The target was a bacterial carboxymuconolactone decarboxylase-like domain-containing protein.

Target sequence: MENRKENWKYFITHYPKAHEAYTAFGKALEEETSLDKRTSALIKVGIAAASQYDYALRSHIEKALRAGCTPNEVEHAILLTATTAGFPRMMAALLIFREEVKKEEVKKEGEK

Starting antibody Fv, with each chain numbered sequentially: VH: EVQLVQSGAEVKKPGSSVKVSCKASGGTFKLSTISWVRQAPGQGLEWMGVILLFLDKTNYAQKFQGRVTITADESTSTAYMELSSLRSEDTAVYYCARRLDSPELWYYWGQGTLVTVSS VL: NFMLTQPHSVSESPGKTVTISCTRSSGSIRAYLVQWYQQRPGSAPTTVIYENKKRASGVPDRFSGSIDSSSNSASLTISGLKTEDEADYYCQSDGDDYEPWVFGGGTKLTVL

The two are predicted to dock like this:
């Protein structure tokens, strides 16, 4: 998590023109599509989950949540990959989701 | 039942700070998105910032960057917005707005907190 | 950045239908989601429409929302107008990276 943020900061600091061009490309895609930002973000989560690309998945989870997707919606986008990319890939992605999203504390003392 | 109850009205001097609270009930607090919006007298709604409790992350409107801090206390299910270096143009009603993680994806609004900045 | 432009005021008689427009200055209206808020005098805003056309719980079905890609606008339509509908109405949509929410200037609805 801290390594991801540091690597991202390294990229935007050393390659600002490439970062700007990439951001502009992404915005153009969003403006020219018939999909809203929430739908687009959930698709990218699904793609990243199916690809088992850790950096991309963590980044797209956060971007989706910041774009207004709820934790439940992002989780379900990951679950849907089971029938297209395989259950083990979905389960690995689900673990990454649980690391990124702090939903609930584990139950009180007396629970295992 | 979702409710947001904000702290009471405040009168502040220029240069000081104000911290408005927003106590949430209903749903799971940790799964909330909480935005802060203000409204100056006779004016429209102005977004100040948001906290994504499920990420422990904030995002602030550029206009308020450096002056606004949004925090939350999970043990009391309360969000806070603090605005520093107050000026007379910060006189406004400050609202919190909360969205849950349920399939119902609209925002619930607090009753508002009037902050008056005068010498 | 972008702006959401609403008429300053609209008026109509009880029982009639009114439509309040919300035009987006840049970026496709279809790429983002539009919310509508009602604010009665002296009261906090309440959500009437979210995600372009969905009604919040308890909102009468005489309130409806729509979007129109050709005019790059959203609309709030209130049929069967009642005196209790007299309020300010704000549209809101996603902004750029630094302003996730952008409000329209608001429309004062008078029911004569």
């Amino acid at each position: 998590m801290e390594n991801r943020k540091e690597n991202w900061k390294y990229f935007i600091t050393h390659y600002p023109k490439a970062h700007e061009a990439y951001t502009a490309f992404g915005k153009a895609l969003e403006e020219e599509t018939s999909l809203d930002k929430r739908t687009s973000a959930l698709i990218k989560v699904g793609i990243a989950a199916a690809s088992q690309y850790d950096y991309a998945l963590r980044s797209h989870i956060e971007k989706a949540l910041r774009a207004g997707c709820t934790p439940n919606e992002v989780e379900h986008a990951i679950l849907l990959t089971a029938t297209t990319a395989g259950f083990p890939r979905m389960m690995a992605a689900l673990l990454i989701f649980r690391e990124e999203v702090k939903k609930e504390e584990v139950k009180k003392e007396g629970e295992k | 039942e979702v409710q947001l109850v904000q702290s009471g009205a405040e009168v502040k001097k220029p240069g000081s700070s104000v911290k408005v609270s927003c106590k949430a009930s209903g749903g799971t607090f940790k799964l909330s998105t909480i935005s802060w919006v203000r409204q100056a007298p006779g004016q429209g709604l102005e977004w100040m910032g948001v906290i994504l409790l499920f990420l422990d992350k904030t995002n602030y409107a550029q206009k308020f960057q450096g002056r606004v801090t949004i925090t939350a206390d999970e043990s009391t299910s309360t969000a806070y917005m603090e605005l520093s270096s107050l000026r007379s143009e910060d006189t406004a009603v400050y609202y919190c707005a909360r969205r849950l993680d349920s399939p119902e994806l609209w925002y619930y609004w607090g009753q508002g907190t009037l902050v008056t900045v005068s010498s | 950045n972008f702006m959401l432009t609403q008429p300053h005021s609209v008026s109509e008689s009880p029982g009639k239908t009114v439509t309040i427009s919300c035009t987006r200055s840049s970026g496709s209206i279809r790429a983002y989601l539009v919310q509508w808020y009602q604010q009665r005098p002296g009261s906090a805003p309440t959500t009437v429409i979210y995600e372009n056309k969905k009604r919040a719980s308890g909102v009468p079905d005489r309130f409806s929302g729509s979007i129109d890609s050709s005019s790059n606008s959203a609309s709030l339509t209130i049929s069967g107008l009642k005196t209790e509908d007299e309020a300010d109405y704000y549209c809101q949509s996603d902004g750029d990276d630094y302003e996730p929410w952008v409000f329209g200037g608001g429309t004062k609805l008078t029911v004569l």

All structures here were computed, so every effect on binding is a prediction and not a measurement.

Trial 1 made VH K30Y+L55D in the starting design, the initial template, and gave a large predicted loss. VH L55 in CDR-H2 had packed against target L65, while VH K30 only grazed target K102 and K103. The variant had no reliable pose. Placing a carboxylate against a leucine plausibly cost more than changing the peripheral lysine, but the two mutations were not separated.

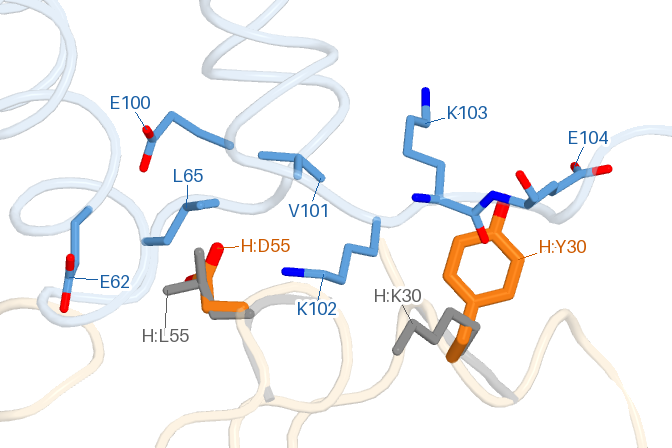
VH K30Y+L55D laid onto the template's pose, with old side chains in gray, new ones in orange and target residues, including L65, K102 and K103, in blue. These views use one predicted model apiece and draw its polar contacts as dashes; only those that persist from model to model count as bonds in the text.

Trial 2 combined VH N59D+R99F with VL G95L and ranked far worse than the template. VH R99 in CDR-H3 had hydrogen-bonded to the backbone of target G68, which a phenylalanine side chain cannot do. VH N59 had no stable contact, and VL G95 lay just within reach of target K37. The variant could not be placed with confidence, so the missing bond was only a likely cause.

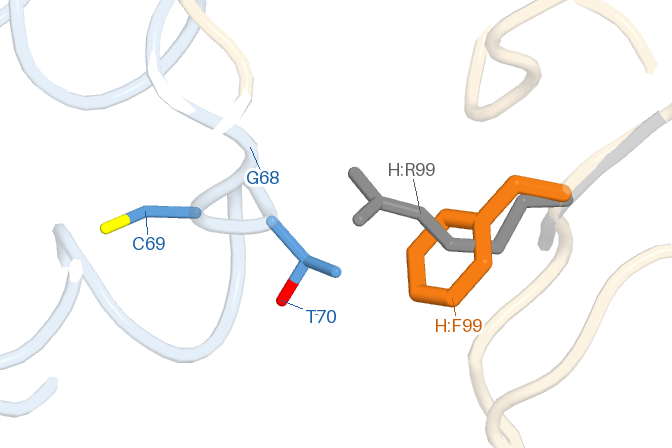
VH R99F laid onto the template's pose beside target G68, C69 and T70.

In trial 3, VH L31R+D101L, predicted affinity fell steeply. VH L31 had rested on target P71 and K103. VH D101 had hydrogen-bonded to target T70 and the backbone of N72, at the start of a helix, where an aspartate is often well suited. No dependable pose emerged, but the mutations presumably brought a positive charge near a lysine and removed the acceptor for those bonds.

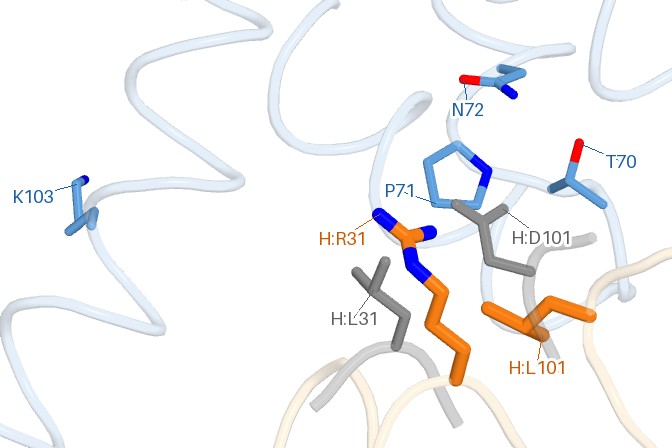
VH L31R+D101L with target T70, P71, N72 and K103.

Trial 4, VH K30E+F54R+N59Q, was much less likely to bind, by the model. The ring of VH F54 had covered target L65 and P71, a nonpolar patch poorly matched to arginine. Since VH K30 and N59 had made little or no contact, F54R was the leading suspect, although the new pose was too uncertain to confirm it.

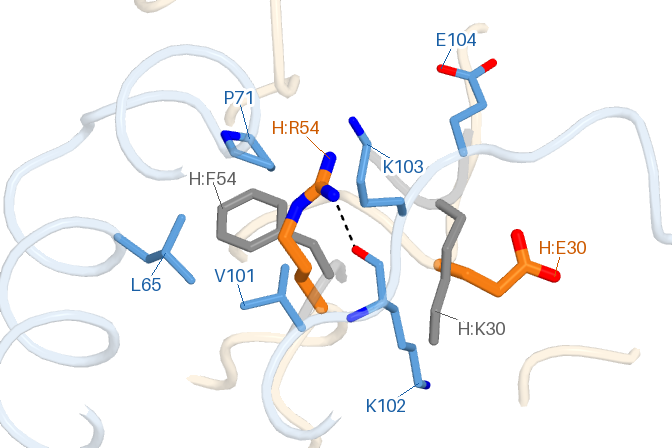
VH K30E+F54R near target L65, P71, K102 and K103.

Trial 5 introduced VH N59G and VL S28Y+E51Y and ranked about level with the template, which was kept. VL E51 had formed a salt bridge with target R38 while sitting near the like-charged target E73. Tyrosine gave up both the attraction and the repulsion and packed against R38 instead. VL Y28 made fuller contact with target E31, VH L105 settled onto target T70, and VH position 59 stayed unengaged. These changes may have cancelled out.

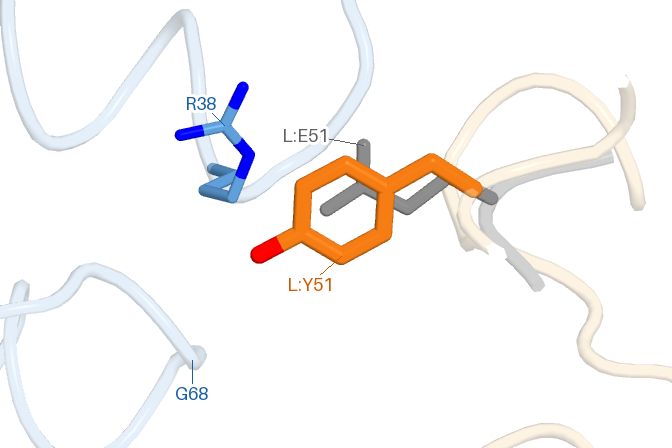
VL E51Y with target R38 and G68.

Trial 6, VH R99T with VL S28K+R30T, brought a large predicted loss. Threonine was probably too short to make the bond from VH R99 to target G68. In CDR-L1, VL R30 had leaned on target S34, and VL S28 had brushed target E31. Without a trustworthy pose, the loss could not be divided among the mutations.

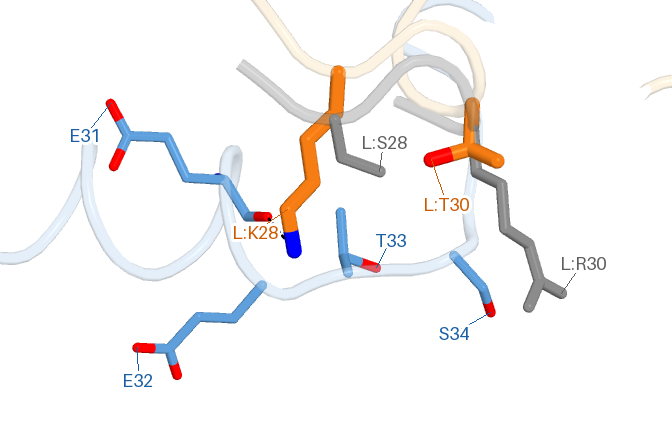
VL S28K+R30T alongside target E31, E32, T33 and S34.

In trial 7, VH F54W+D101W with VL D94E ranked far worse. Tryptophan enlarged the ring that had fitted against target L65 and P71, and also replaced the small carboxylate bonded to target T70 and N72. VL D94 had made only glancing contact with target K37. Crowding and lost hydrogen bonds were both plausible, but the variant's placement was unresolved.

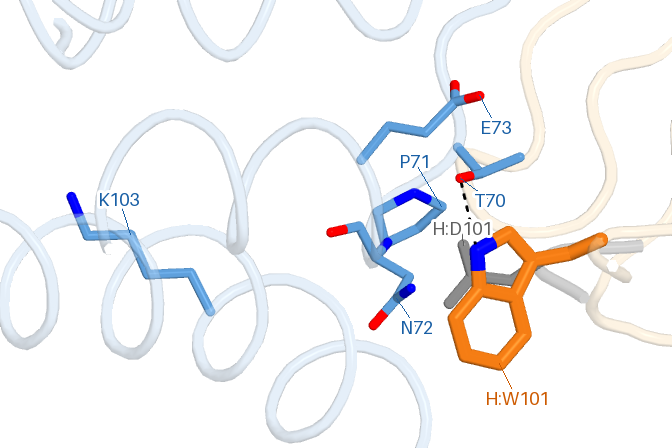
VH D101W among target T70, P71, N72 and E73.

Trial 8 paired VH R99Q with VL S28T, and predicted affinity fell. The VL mutation was a conservative change at a residue that hardly met target E31, which pointed toward the VH mutation, though there was no reliable pose to inspect. Phenylalanine, threonine and glutamine at VH position 99 had now all accompanied losses, suggesting that the bond to the target G68 backbone needed arginine's reach and donor groups.

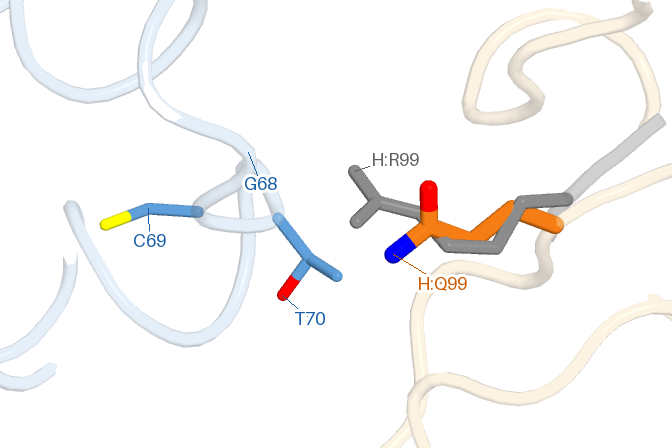
VH R99Q next to target G68, C69 and T70.

Trial 9, VH F54L+L55R with VL G27H, left the design much less likely to bind, by the model. VL G27 had no lasting contact, whereas both VH residues had packed against target L65. The pose was again uncertain. Shrinking one hydrophobic side chain and charging its neighbor probably left the patch at target L65 and P71 poorly covered.

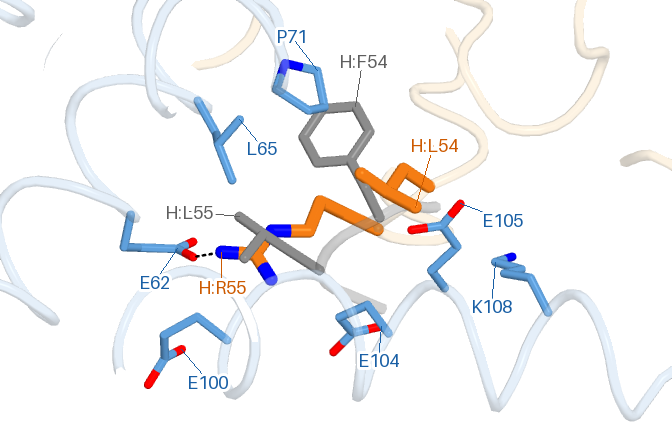
VH F54L+L55R with target E62, L65, P71 and E100.

With VL L33I+D94H in trial 10, predicted affinity was essentially unchanged, and the template stayed. VL I33 still packed against target D36 but lost the leucine's contact with target R38. VL H94 gave up a faint contact with target K37. Neither lost contact appeared to matter much in this template.

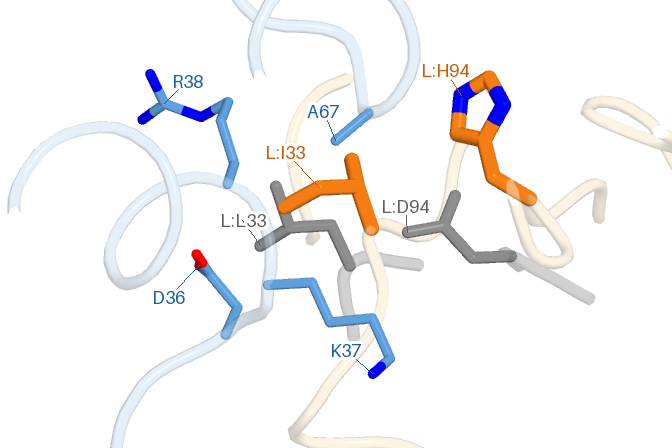
VL L33I+D94H beside target D36, K37 and R38.

Trial 11, VH K30S with VL Y98W, gave a predicted gain and became the template. VH K30 had sat close to target K102 and K103, both of its own charge, whereas the small, neutral serine hydrogen-bonded to the backbone of target E104. In CDR-L3, VL Y98 had no stable contact, but tryptophan lay against target R66, a pairing that suits a broad aromatic ring. Elsewhere, VH K57 gained packing and a salt bridge with target E62. One like-charge pairing disappeared (VL E51 with target E73) and another appeared (VL D96 with target E30). Either mutation, or both, could have produced the gain.

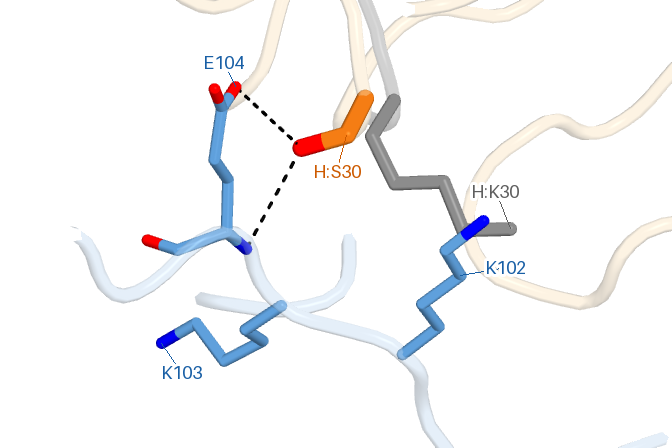
VH K30S with target K102, K103 and E104.

Trial 12 made VL L33F+W98Y and ranked worse than the new template. VL F33 kept the contacts with target D36 and R38. The restored tyrosine only skimmed target K37 and R66, and VH K57 no longer packed against target E62. This supported a role for VL W98, although a cost from the bulkier F33 could not be excluded.

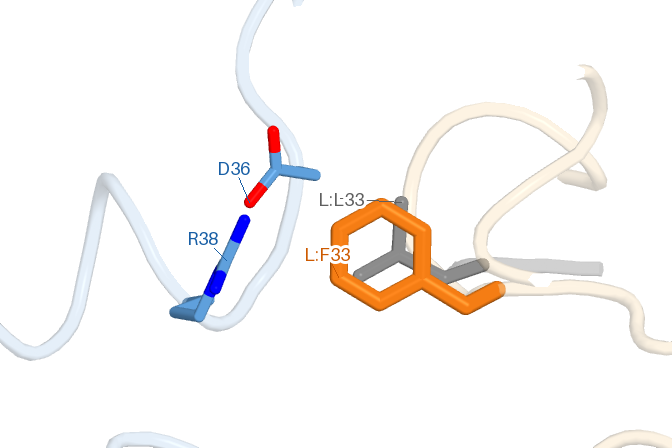
VL L33F against target D36 and R38.

In trial 13, VL S28K+A31R, predicted affinity rose, and both mutations were carried forward. VL R31 preserved the alanine's backbone-to-backbone hydrogen bond with target K37, and its long side chain added packing against target E30 and K37 and a salt bridge with E30. VL K28 reached target E31, packing there and hydrogen-bonding to its backbone. Long, basic side chains seemed to suit this acidic helix end, even though VL D97 lost a salt bridge with target R66. The presence of S28K here suggested that the loss in trial 6 had come from its companion mutations.

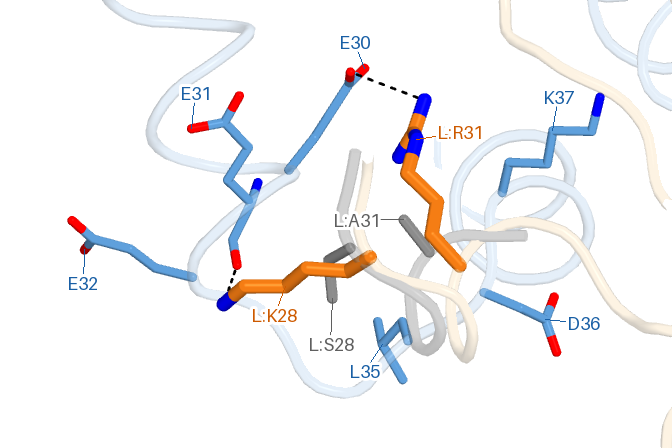
VL S28K+A31R near target E30, E31 and K37.

Trial 14 combined VH L55I+L105K with VL R30G, ranked better and became the template. VH I55 stayed hydrophobic, unlike the aspartate and arginine tried there, and contacted target V101 as well as L65. Where VH L105 had only brushed target T70 and E73, lysine packed against both and formed a salt bridge with E73. VL G30 gave up the arginine's packing on target S34 and just reached target D36. In addition, VH K57 lost its salt bridge with target E62, VL K28 lost its packing on target E31, and VL E51 was again near target E73. The new VH contacts presumably outweighed these costs, but no mutation was tested alone.

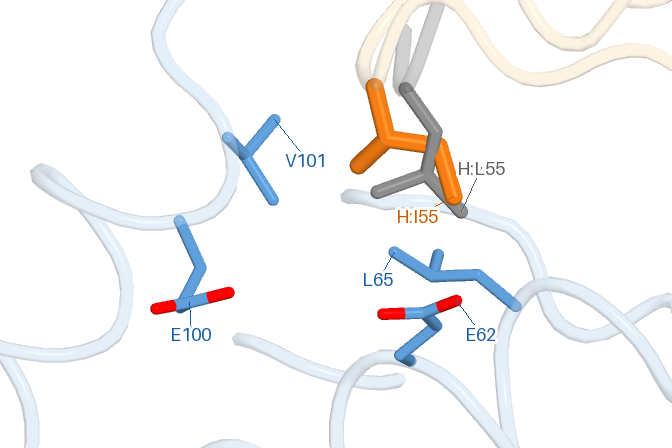
VH L55I with target E62, L65, E100 and V101.

Trial 15, VH F54E with VL E51W, produced a large predicted loss. VH E54 still lay against target L65 and P71 and added a backbone hydrogen bond with target K102, but it put a charge on a nonpolar surface. VL W51 exchanged the salt bridge with target R38 for packing. VH S102 lost a hydrogen bond to target T70, while VL K28 regained packing on target E31 and VH R99 was no longer near the like-charged target R38. Since an aromatic at VL position 51 had been tolerated in trial 5, burying the glutamate was the likelier cause, though tryptophan's bulk may have contributed.

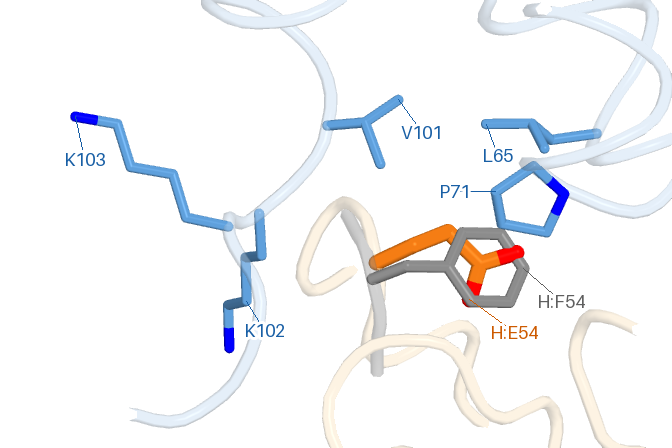
VH F54E beside target L65, P71 and K102.

The best design overall was the template from trial 14. It carried VH K30S+L55I+L105K and VL S28K+R30G+A31R+Y98W, ranked far better than the start, and had a confidently predicted interface.

Final sequence: VH: EVQLVQSGAEVKKPGSSVKVSCKASGGTFSLSTISWVRQAPGQGLEWMGVILLFIDKTNYAQKFQGRVTITADESTSTAYMELSSLRSEDTAVYYCARRLDSPEKWYYWGQGTLVTVSS VL: NFMLTQPHSVSESPGKTVTISCTRSSGKIGRYLVQWYQQRPGSAPTTVIYENKKRASGVPDRFSGSIDSSSNSASLTISGLKTEDEADYYCQSDGDDWEPWVFGGGTKLTVL

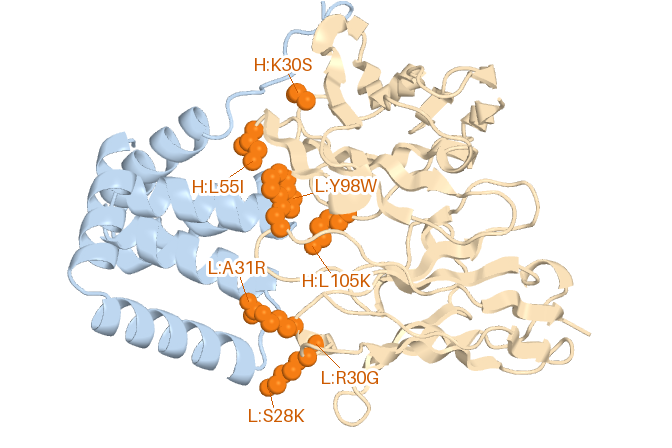
The whole final complex, with the target in pale blue, the binder in pale orange and side chains that differ from the start as orange spheres.

For this target, the predictions favored hydrophobic cover over target L65, P71 and V101, supplied by VH L31, F54 and I55. Beside that patch, they favored specific polar side chains in CDR-H3: VH R99 for the target G68 backbone, VH D101 and S102 for target T70 and N72, and VH K105 for target E73. On the VL side, they favored long, basic residues at positions 28 and 31, facing target E31 and E30, and tryptophan at position 98 against target R66. VH position 59 and VL positions 30, 33, 51 and 94 each tolerated at least one substitution. Because mutations always came in groups, these assignments remained inferences. The changes to avoid, by the model, were charge at VH position 31, 54 or 55, replacement of VH F54 or R99, and bulky nonpolar residues in place of VH D101.